# Designing a minibinder for an Eisenibacter elegans globin

The target was a globin domain-containing protein from Eisenibacter elegans.

Target sequence: MDNTILNADEKELIKNSWATLVAKSQQIGLHFYTQLFEQHPEFQPLFKDNTQEQARKLSYIITLVVTKLDKLEHIGEEVKYLGKRHINYQVRPEYFDPFLALLLQSIKEVYPEYWSDELNNAWSKVLHNVGEAMKKVLAGA

Starting binder: PRFTEEERREILEEMNPDSRDWARRAIRALEREFEKAGGEPTPEEIARARRILRDQHRGLREFRRDLN

Modelled complex:
């Protein structure tokens, strides 16, 4: 069963929620990376930039994904270029699931008043698609 | 309290065409936050909102250059 396909309502939820969340994207990113390195100290050497710069780059990636939702068949090519340019070669495929789960939780914790089960499901699908595409980049490297 | 049509146009003209639909949503979201505050946005708040959107545009341009 293909749970990764976003329907039109889910795409609208993602676009609208990120439009609201982007004003706090630096806060989301700083919170996320603080929690990530606390829970997974082994991930810290994989990131070269300071946390503020990493948070900025994270927001650019999310915005790129959100603006490309209507072209989901092309999201793999977008992620492929992103992976080739920005993924440390020491990243293992099993790192993506905990990384993306924590990212989802971090967005939710910064803006709990906007969060619903429907929004959670839609963001989970988007992040899952990105993670699977990134795993494919690593497998082909 | 809302962005003027000129302010909205200026923000959108800075955005890549594929990002303009999302940018319109972001402008409306910022306007809703101004309305909840119950007052007119300060020039500082407007400048911050424009900076947020410009920063996203610049970041997207960097990644698009790598894709093309």
């Amino acid at each position: 069963m293909d749970n990764t396909i976003l329907n039109a309502d889910e795409k609208e939820l993602i676009k609208n929620s990120w439009a609201t969340l982007v004003a706090k994207s630096q806060q989301i990113g700083l919170h996320f990376y603080t929690q990530l390195f606390e829970q997974h100290p082994e991930f810290q050497p994989l990131f070269k930039d300071n946390t503020q710069e990493q948070a900025r780059k994270l927001s650019y990636i999310i915005t790129l994904v959100v603006t490309k939702l209507d072209k989901l068949e092309h999201i793999g090519e977008e992620v492929k270029y992103l992976g080739k340019r920005h993924i440390n070669y020491q990243v293992r495929p099993e790192y993506f699931d905990p990384f993306l789960a924590l990212l989802l939780q971090s967005i939710k914790e910064v803006y709990p008043e906007y969060w619903s089960d429907e929004l959670n499901n839609a963001w989970s699908k988007v992040l899952h698609n990105v993670g699977e595409a990134m795993k494919k980049v690593l497998a082909g490297a | 309290p809302r962005f003027t049509e000129e302010e909205r146009r200026e923000i959108l003209e800075e955005m890549n065409p594929d990002s303009r639909d999302w940018a319109r949503r972001a402008i409306r979201a910022l306007e809703r936050e101004f309305e909840k505050a119950g007052g007119e946005p300060t020039p500082e708040e407007i400048a911050r909102a424009r900076r947020i959107l410009r920063d996203q545009h610049r970041g997207l341009r960097e990644f698009r250059r790598d894709l093309n």

All structures and binding effects here were predicted; none were measured.

## D18E, K36Q and L67M

With these replacements, predicted binding appeared unaffected. On the binder's second helix, E18 gave up the salt bridge to target K68, and Q36 lost a hydrogen bond to target Y114. On the third helix, M67 packed against target Y81 as leucine had. The starting design remained the template.

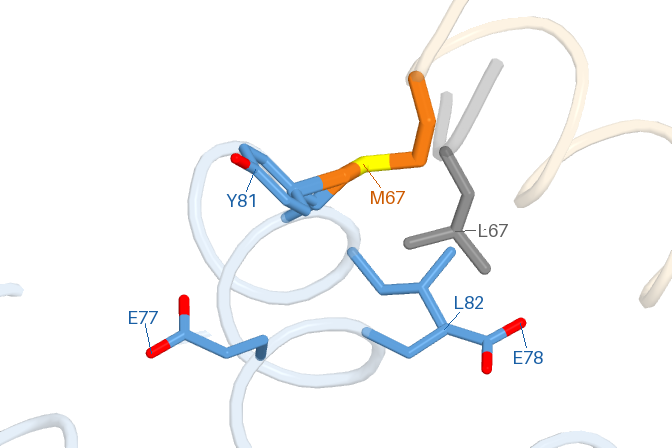
L67M near target E78, Y81 and L82, with the old side chain gray, the new one orange and target residues blue. In every panel, a dashed line is a polar contact in that particular model; some don't hold up in repeat predictions, and the text doesn't count them.

## Q56E and L60P

Here was the takeaway: predicted binding deteriorated sharply. The variant could not be placed reliably on the target. In the third helix, Q56 had hydrogen-bonded to target S59 and T63, while L60 had packed against target T63 and L64. Glutamate cannot donate hydrogen bonds and proline disrupts helices, so either could have been responsible.

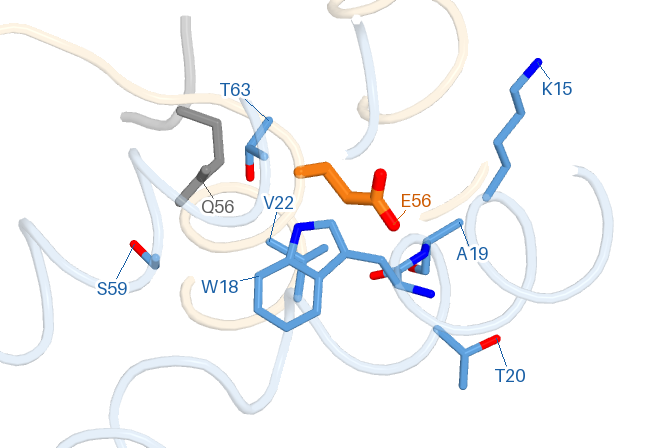
Q56E, laid onto the earlier design's pose, near target V22, S59 and T63.

## R25Y, E33R and L60F

For this trio, computed binding was far lower, and the binder's position was uncertain. R25 had formed a salt bridge with target E12 and a hydrogen bond with N16. Losing its charge, or crowding the interface with F60, may have hurt. Binder E33 had made no lasting contact.

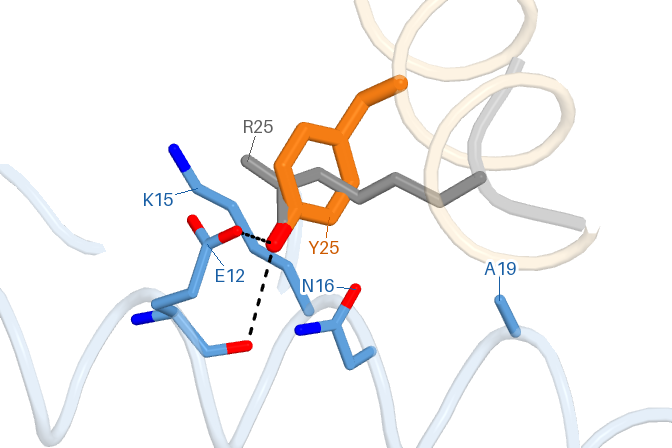
R25Y near target E12, K15 and N16.

## S19N, D21E, R25M and D55A

This variant was predicted to bind less strongly than the template. M25 still lay against target K15 but lost arginine's links to E12 and N16, a plausible cause. The other replaced residues had only grazed the target.

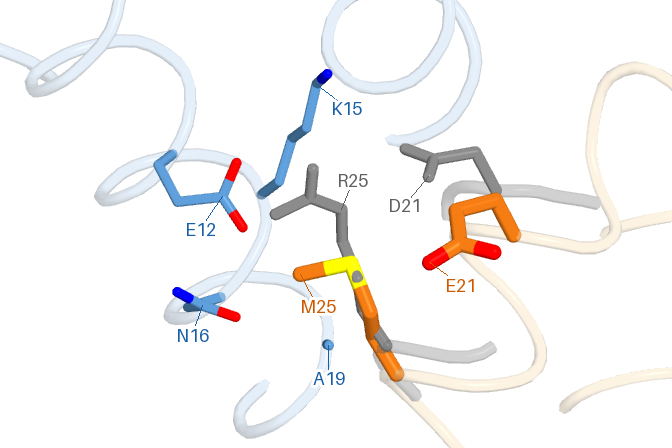
R25M and D21E near target E12, K15 and N16.

## I52Y

In the presence of I52Y, modelled binding appeared diminished. The third-helix tyrosine kept isoleucine's packing on target V22 and A23 and added hydrogen bonds to S25 and the V22 backbone. However, binder W22 lost touch with target V66, suggesting that the larger ring shifted the fit.

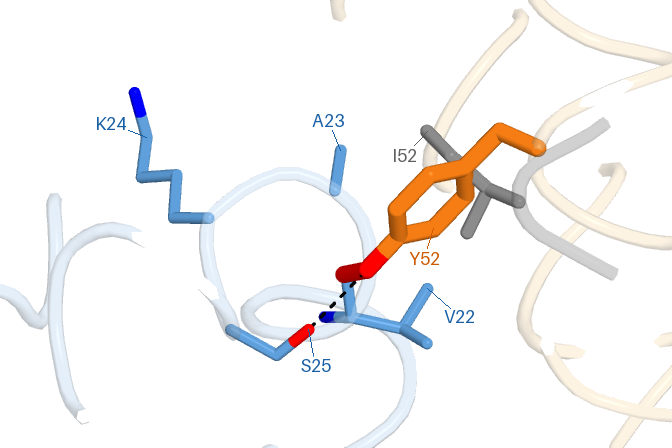
I52Y near target V22, A23 and S25.

## S19M, W22F and I52V

The takeaway for this set was that predicted binding improved, making it the new template. M19 gained packing on target T63. F22 kept target W18, A19, V22 and T63 but let go of K15, V66 and T67, while V52 retained only target V22. Smaller hydrophobic side chains may have seated better, though no replacement was tested alone.

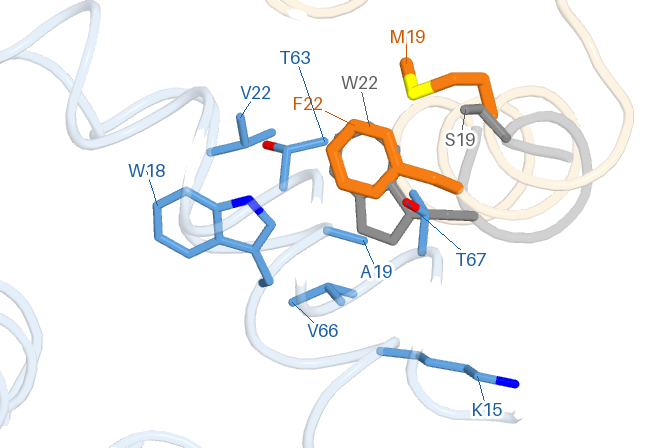
W22F and S19M near target W18, A19, V22 and T63.

## F63L and R64N

For this third-helix pair, computed binding was higher, and both were carried forward. L63 exchanged target K57 for Y60 while keeping I61, L82 and H86. Binder L60 gained target T63 as M19 lost it, and N64 gave up a salt bridge to target E78. Flexible leucine perhaps suited this largely hydrophobic patch better than a rigid ring.

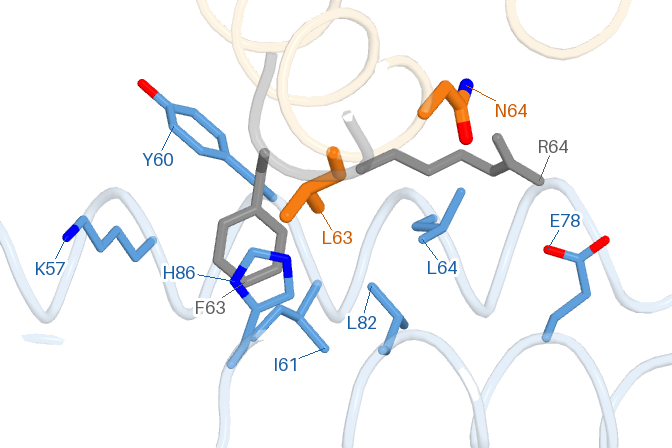
F63L and R64N near target Y60, I61, E78 and L82.

## D18N, D55W, Q56K and D66S

This variant was expected to bind much less strongly than the template. N18 lost the salt bridge to target K68, W55 left target Y60 for R56, and S66 lost a backbone hydrogen bond with target R85. K56 bonded to target S25 and S59 but abandoned Y60 and T63. Disturbing the neighboring polar contacts at 55 and 56 probably contributed.

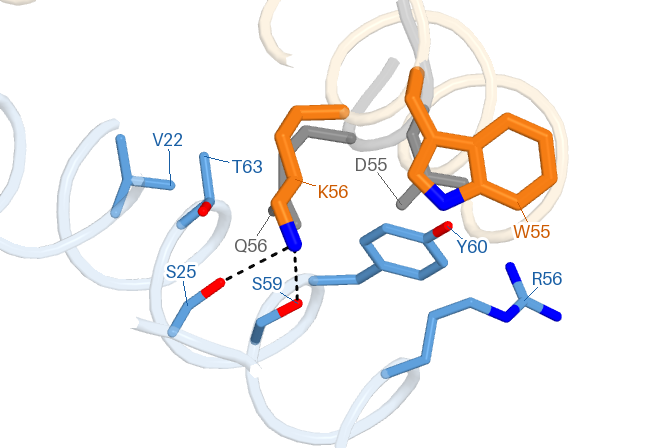
Q56K and D55W near target S25, R56, S59, Y60 and T63.

## T4S, D18E and D66L

With these replacements, predicted binding appeared unchanged, and the template stayed. Binder position 4 sat in a loop with no lasting target contact. E18 preserved the salt bridge to target K68, and L66 kept the bond to target R85, which used the backbone and so needed no acidic side chain.

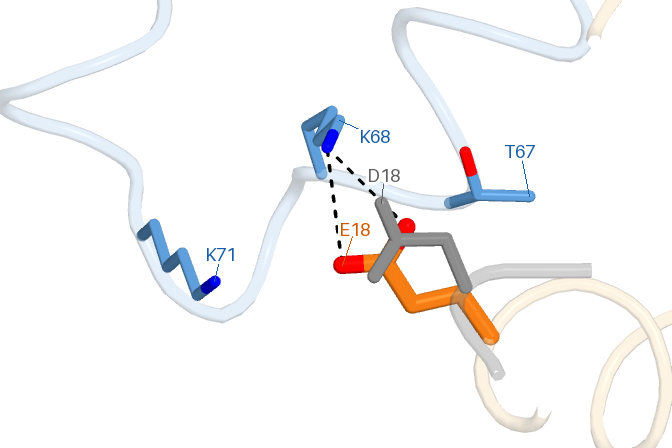
D18E near target T67, K68 and K71.

## D18S, D55Y, D66Y and L67R

The takeaway here was that modelled binding deteriorated. S18, Y55 and Y66 lost polar links to target K68, Y60 and R85, respectively, and binder L63 slipped off target I61. R67 gained a salt bridge to target E78 but also sat near the positive K68, which may have offset the benefit.

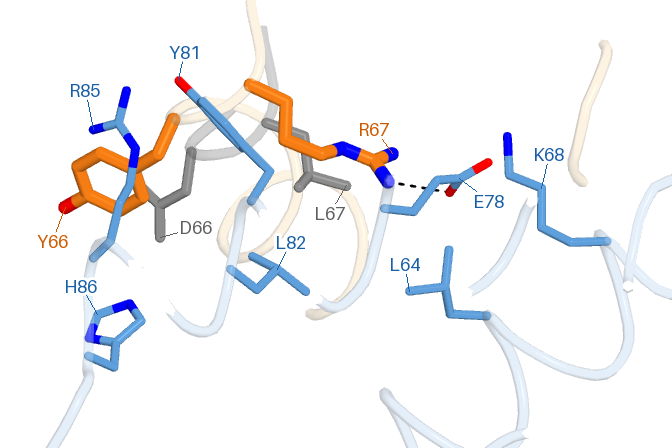
L67R and D66Y near target K68, E78, Y81 and R85.

## L30F

For L30F, predicted binding was higher, and the variant became the template. Leucine at this second-helix position had made no steady contact, whereas phenylalanine reached target A23. Covering that small hydrophobic side chain apparently outweighed binder F22's lost contact with target A19.

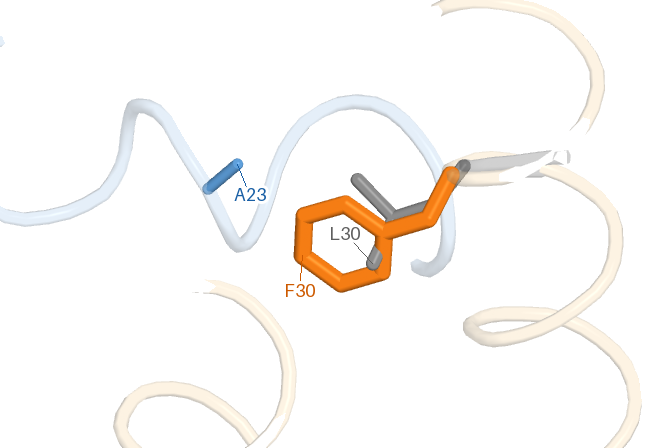
L30F near target A23.

## F22L, A26Y, Q56F and D66Y

This variant was computed to bind far less strongly than the template. F56 packed on target S59 and T63 but could not hydrogen-bond to them. L22 lost target V22 and T63, and Y66 left target R85 for L82. Bulky Y26 met target V22 and may have wedged the helices away, since binder A29, F30 and V52 all lost their packing.

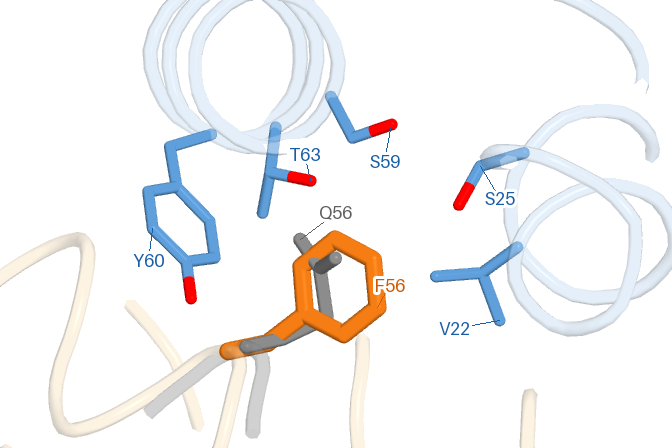
Q56F near target V22, S59, Y60 and T63.

## D21E, F22L, A26L and L63V

In the presence of these replacements, predicted binding appeared weaker. E21 gained a salt bridge to target K15, although it also approached the negative D70. L22 again lost target V22 and T63, L26 made only glancing contact, and V63 traded target Y60 and I61 for L82. Thinner hydrophobic packing was a likely cost.

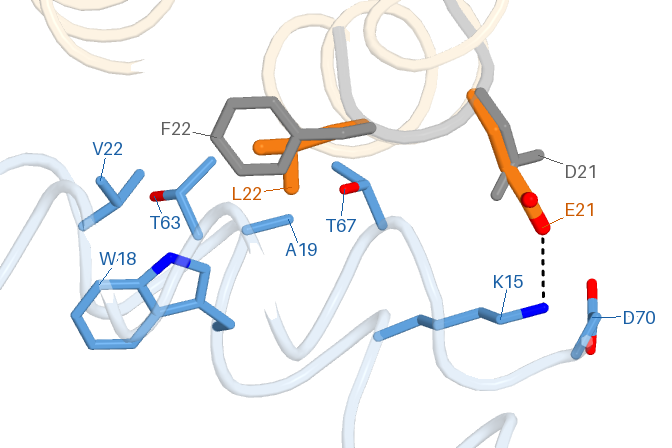
F22L and D21E near target K15, W18, V22, T63 and D70.

## D18L, A26K and L63K

The takeaway for this trio was a steep fall in predicted binding, with no dependable model of the complex. L18 removed the charge that had paired with target K68. The lysines put charges where binder A26 had brushed target A19 and L63 had packed on target Y60 and I61, plausibly a poor match for those nonpolar surfaces.

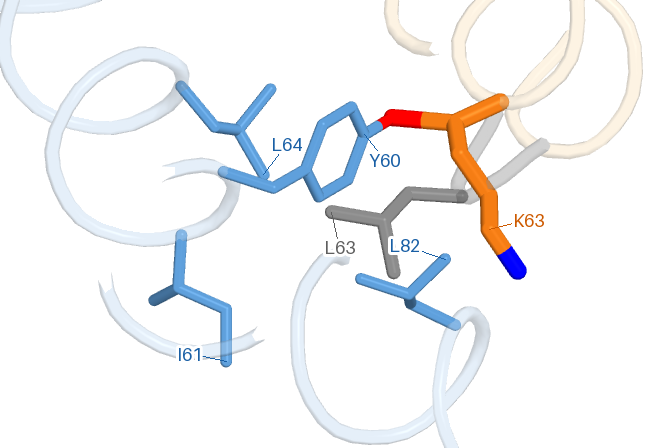
L63K near target Y60, I61, L64 and L82.

## F22Y and D55I

For this pair, modelled binding was lower. Y22 kept phenylalanine's partners and added target A19, but I55 lost both the hydrogen bond and the packing with target Y60. Nearby contacts also rearranged, with binder Q56 leaving target V22. Either the lost bond or a poorly accommodated tyrosine hydroxyl could have been the cause.

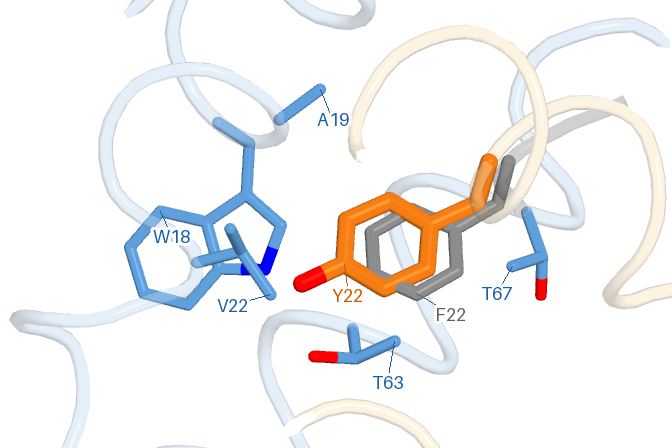
F22Y near target W18, A19, V22 and T63.

## F22I and D66A

This variant was predicted to bind less strongly than the template. I22 moved from target W18, V22 and T63 to K15 and V66, suggesting that its branched side chain could not stand in for the ring. A66 lost the salt bridge, packing and backbone bond that aspartate made with target R85 in this template.

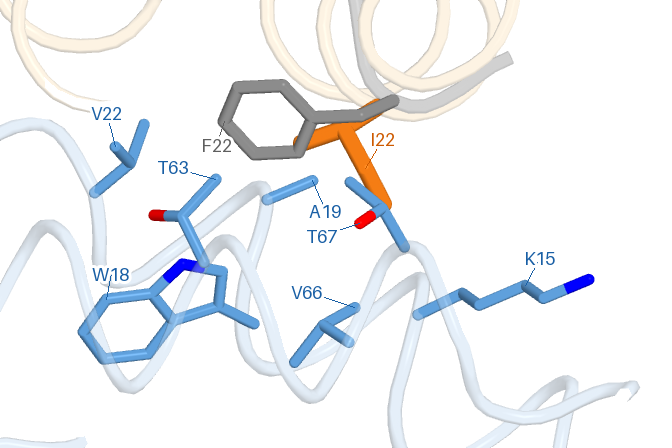
F22I near target K15, W18, V22, T63 and V66.

## Q56D and G59A

With these third-helix replacements, computed binding appeared greatly diminished. The shorter D56 lost target V22 and the hydrogen bonds to S59 and T63, likely a major cost. A59 packed against target Y60, which glycine had only skimmed, while binder D55 lost its hold on that tyrosine.

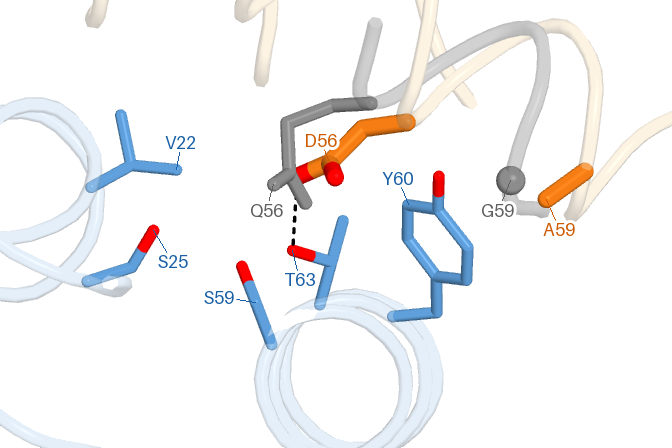
Q56D and G59A near target V22, S59, Y60 and T63.

## G59A and L63F

The takeaway for this pair was that predicted binding deteriorated. F63 exchanged target Y60 and I61 for H86. A59 again pressed on target Y60, and binder D55 again lost its hydrogen bond there, hinting that even a methyl group crowded the site.

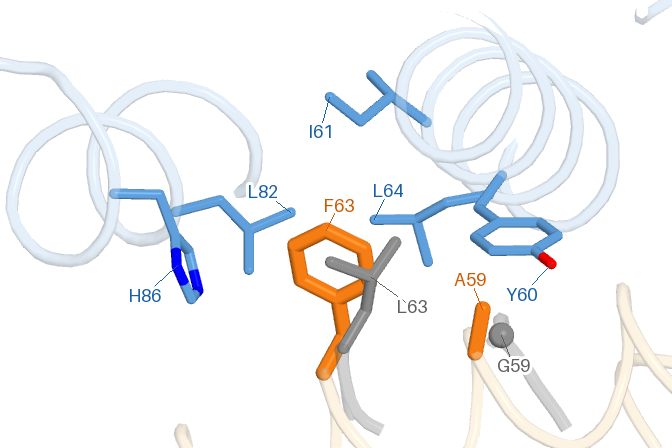
L63F and G59A near target Y60, I61 and H86.

## D18E, F34W, H57N and D66A

For this set, predicted binding was higher, and all the replacements were kept. E18 lost the salt bridge to target K68, and A66 retained only the backbone bond to target R85. Positions 34 and 57 made no steady target contact before or after. Binder F22 gained target A19 and L63 gained target L64, but the replaced residues' own contacts did not explain the improvement.

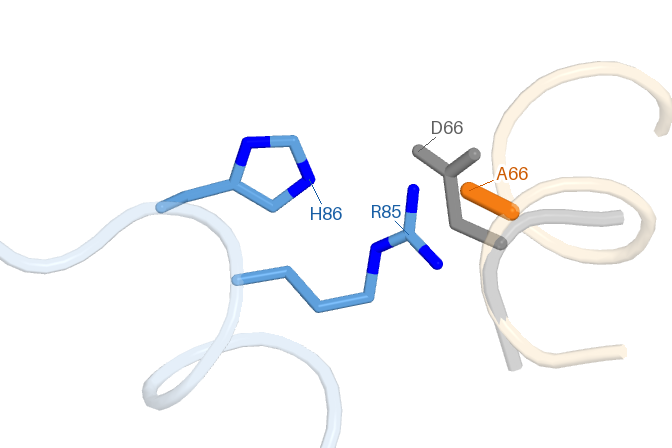
D66A near target R85 and H86.

## The resulting design

That last variant was the best overall, with a confidently modelled interface and far better predicted binding than the start. It carried D18E, S19M, W22F, L30F, F34W, I52V, H57N, F63L, R64N and D66A.

Final binder: PRFTEEERREILEEMNPEMRDFARRAIRAFEREWEKAGGEPTPEEIARARRVLRDQNRGLRELNRALN

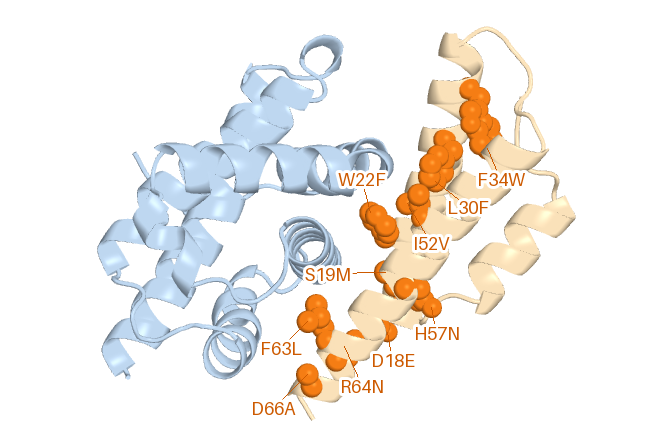
The final complex, with the target pale blue, the binder pale orange and side chains that differ from the start as orange spheres.

## What this target wants from a binder

The predictions favored hydrophobic coverage of two target patches. Around target W18, A19, V22 and A23, they favored phenylalanine at binder positions 22 and 30 and a compact valine at 52. Along target Y60, I61, L64, Y81 and L82, the best design used leucines at 60, 63 and 67. Only positions 30 and 52 were changed alone, so the other preferences are inferred from combinations.

Among polar residues, the predictions favored keeping binder R25 for target E12 and N16, D55 for target Y60, and Q56 for target S59 and T63. Every variant that replaced Q56 fared far worse. Salt bridges from binder positions 18, 64 and 66 looked dispensable.

The predictions argued against bulk at binder positions 26 and 52, alanine in place of G59, proline or phenylalanine at 60, and charge at 63. Overall, they favored side chains that fitted without displacing their neighbors, even when an alternative offered more contacts.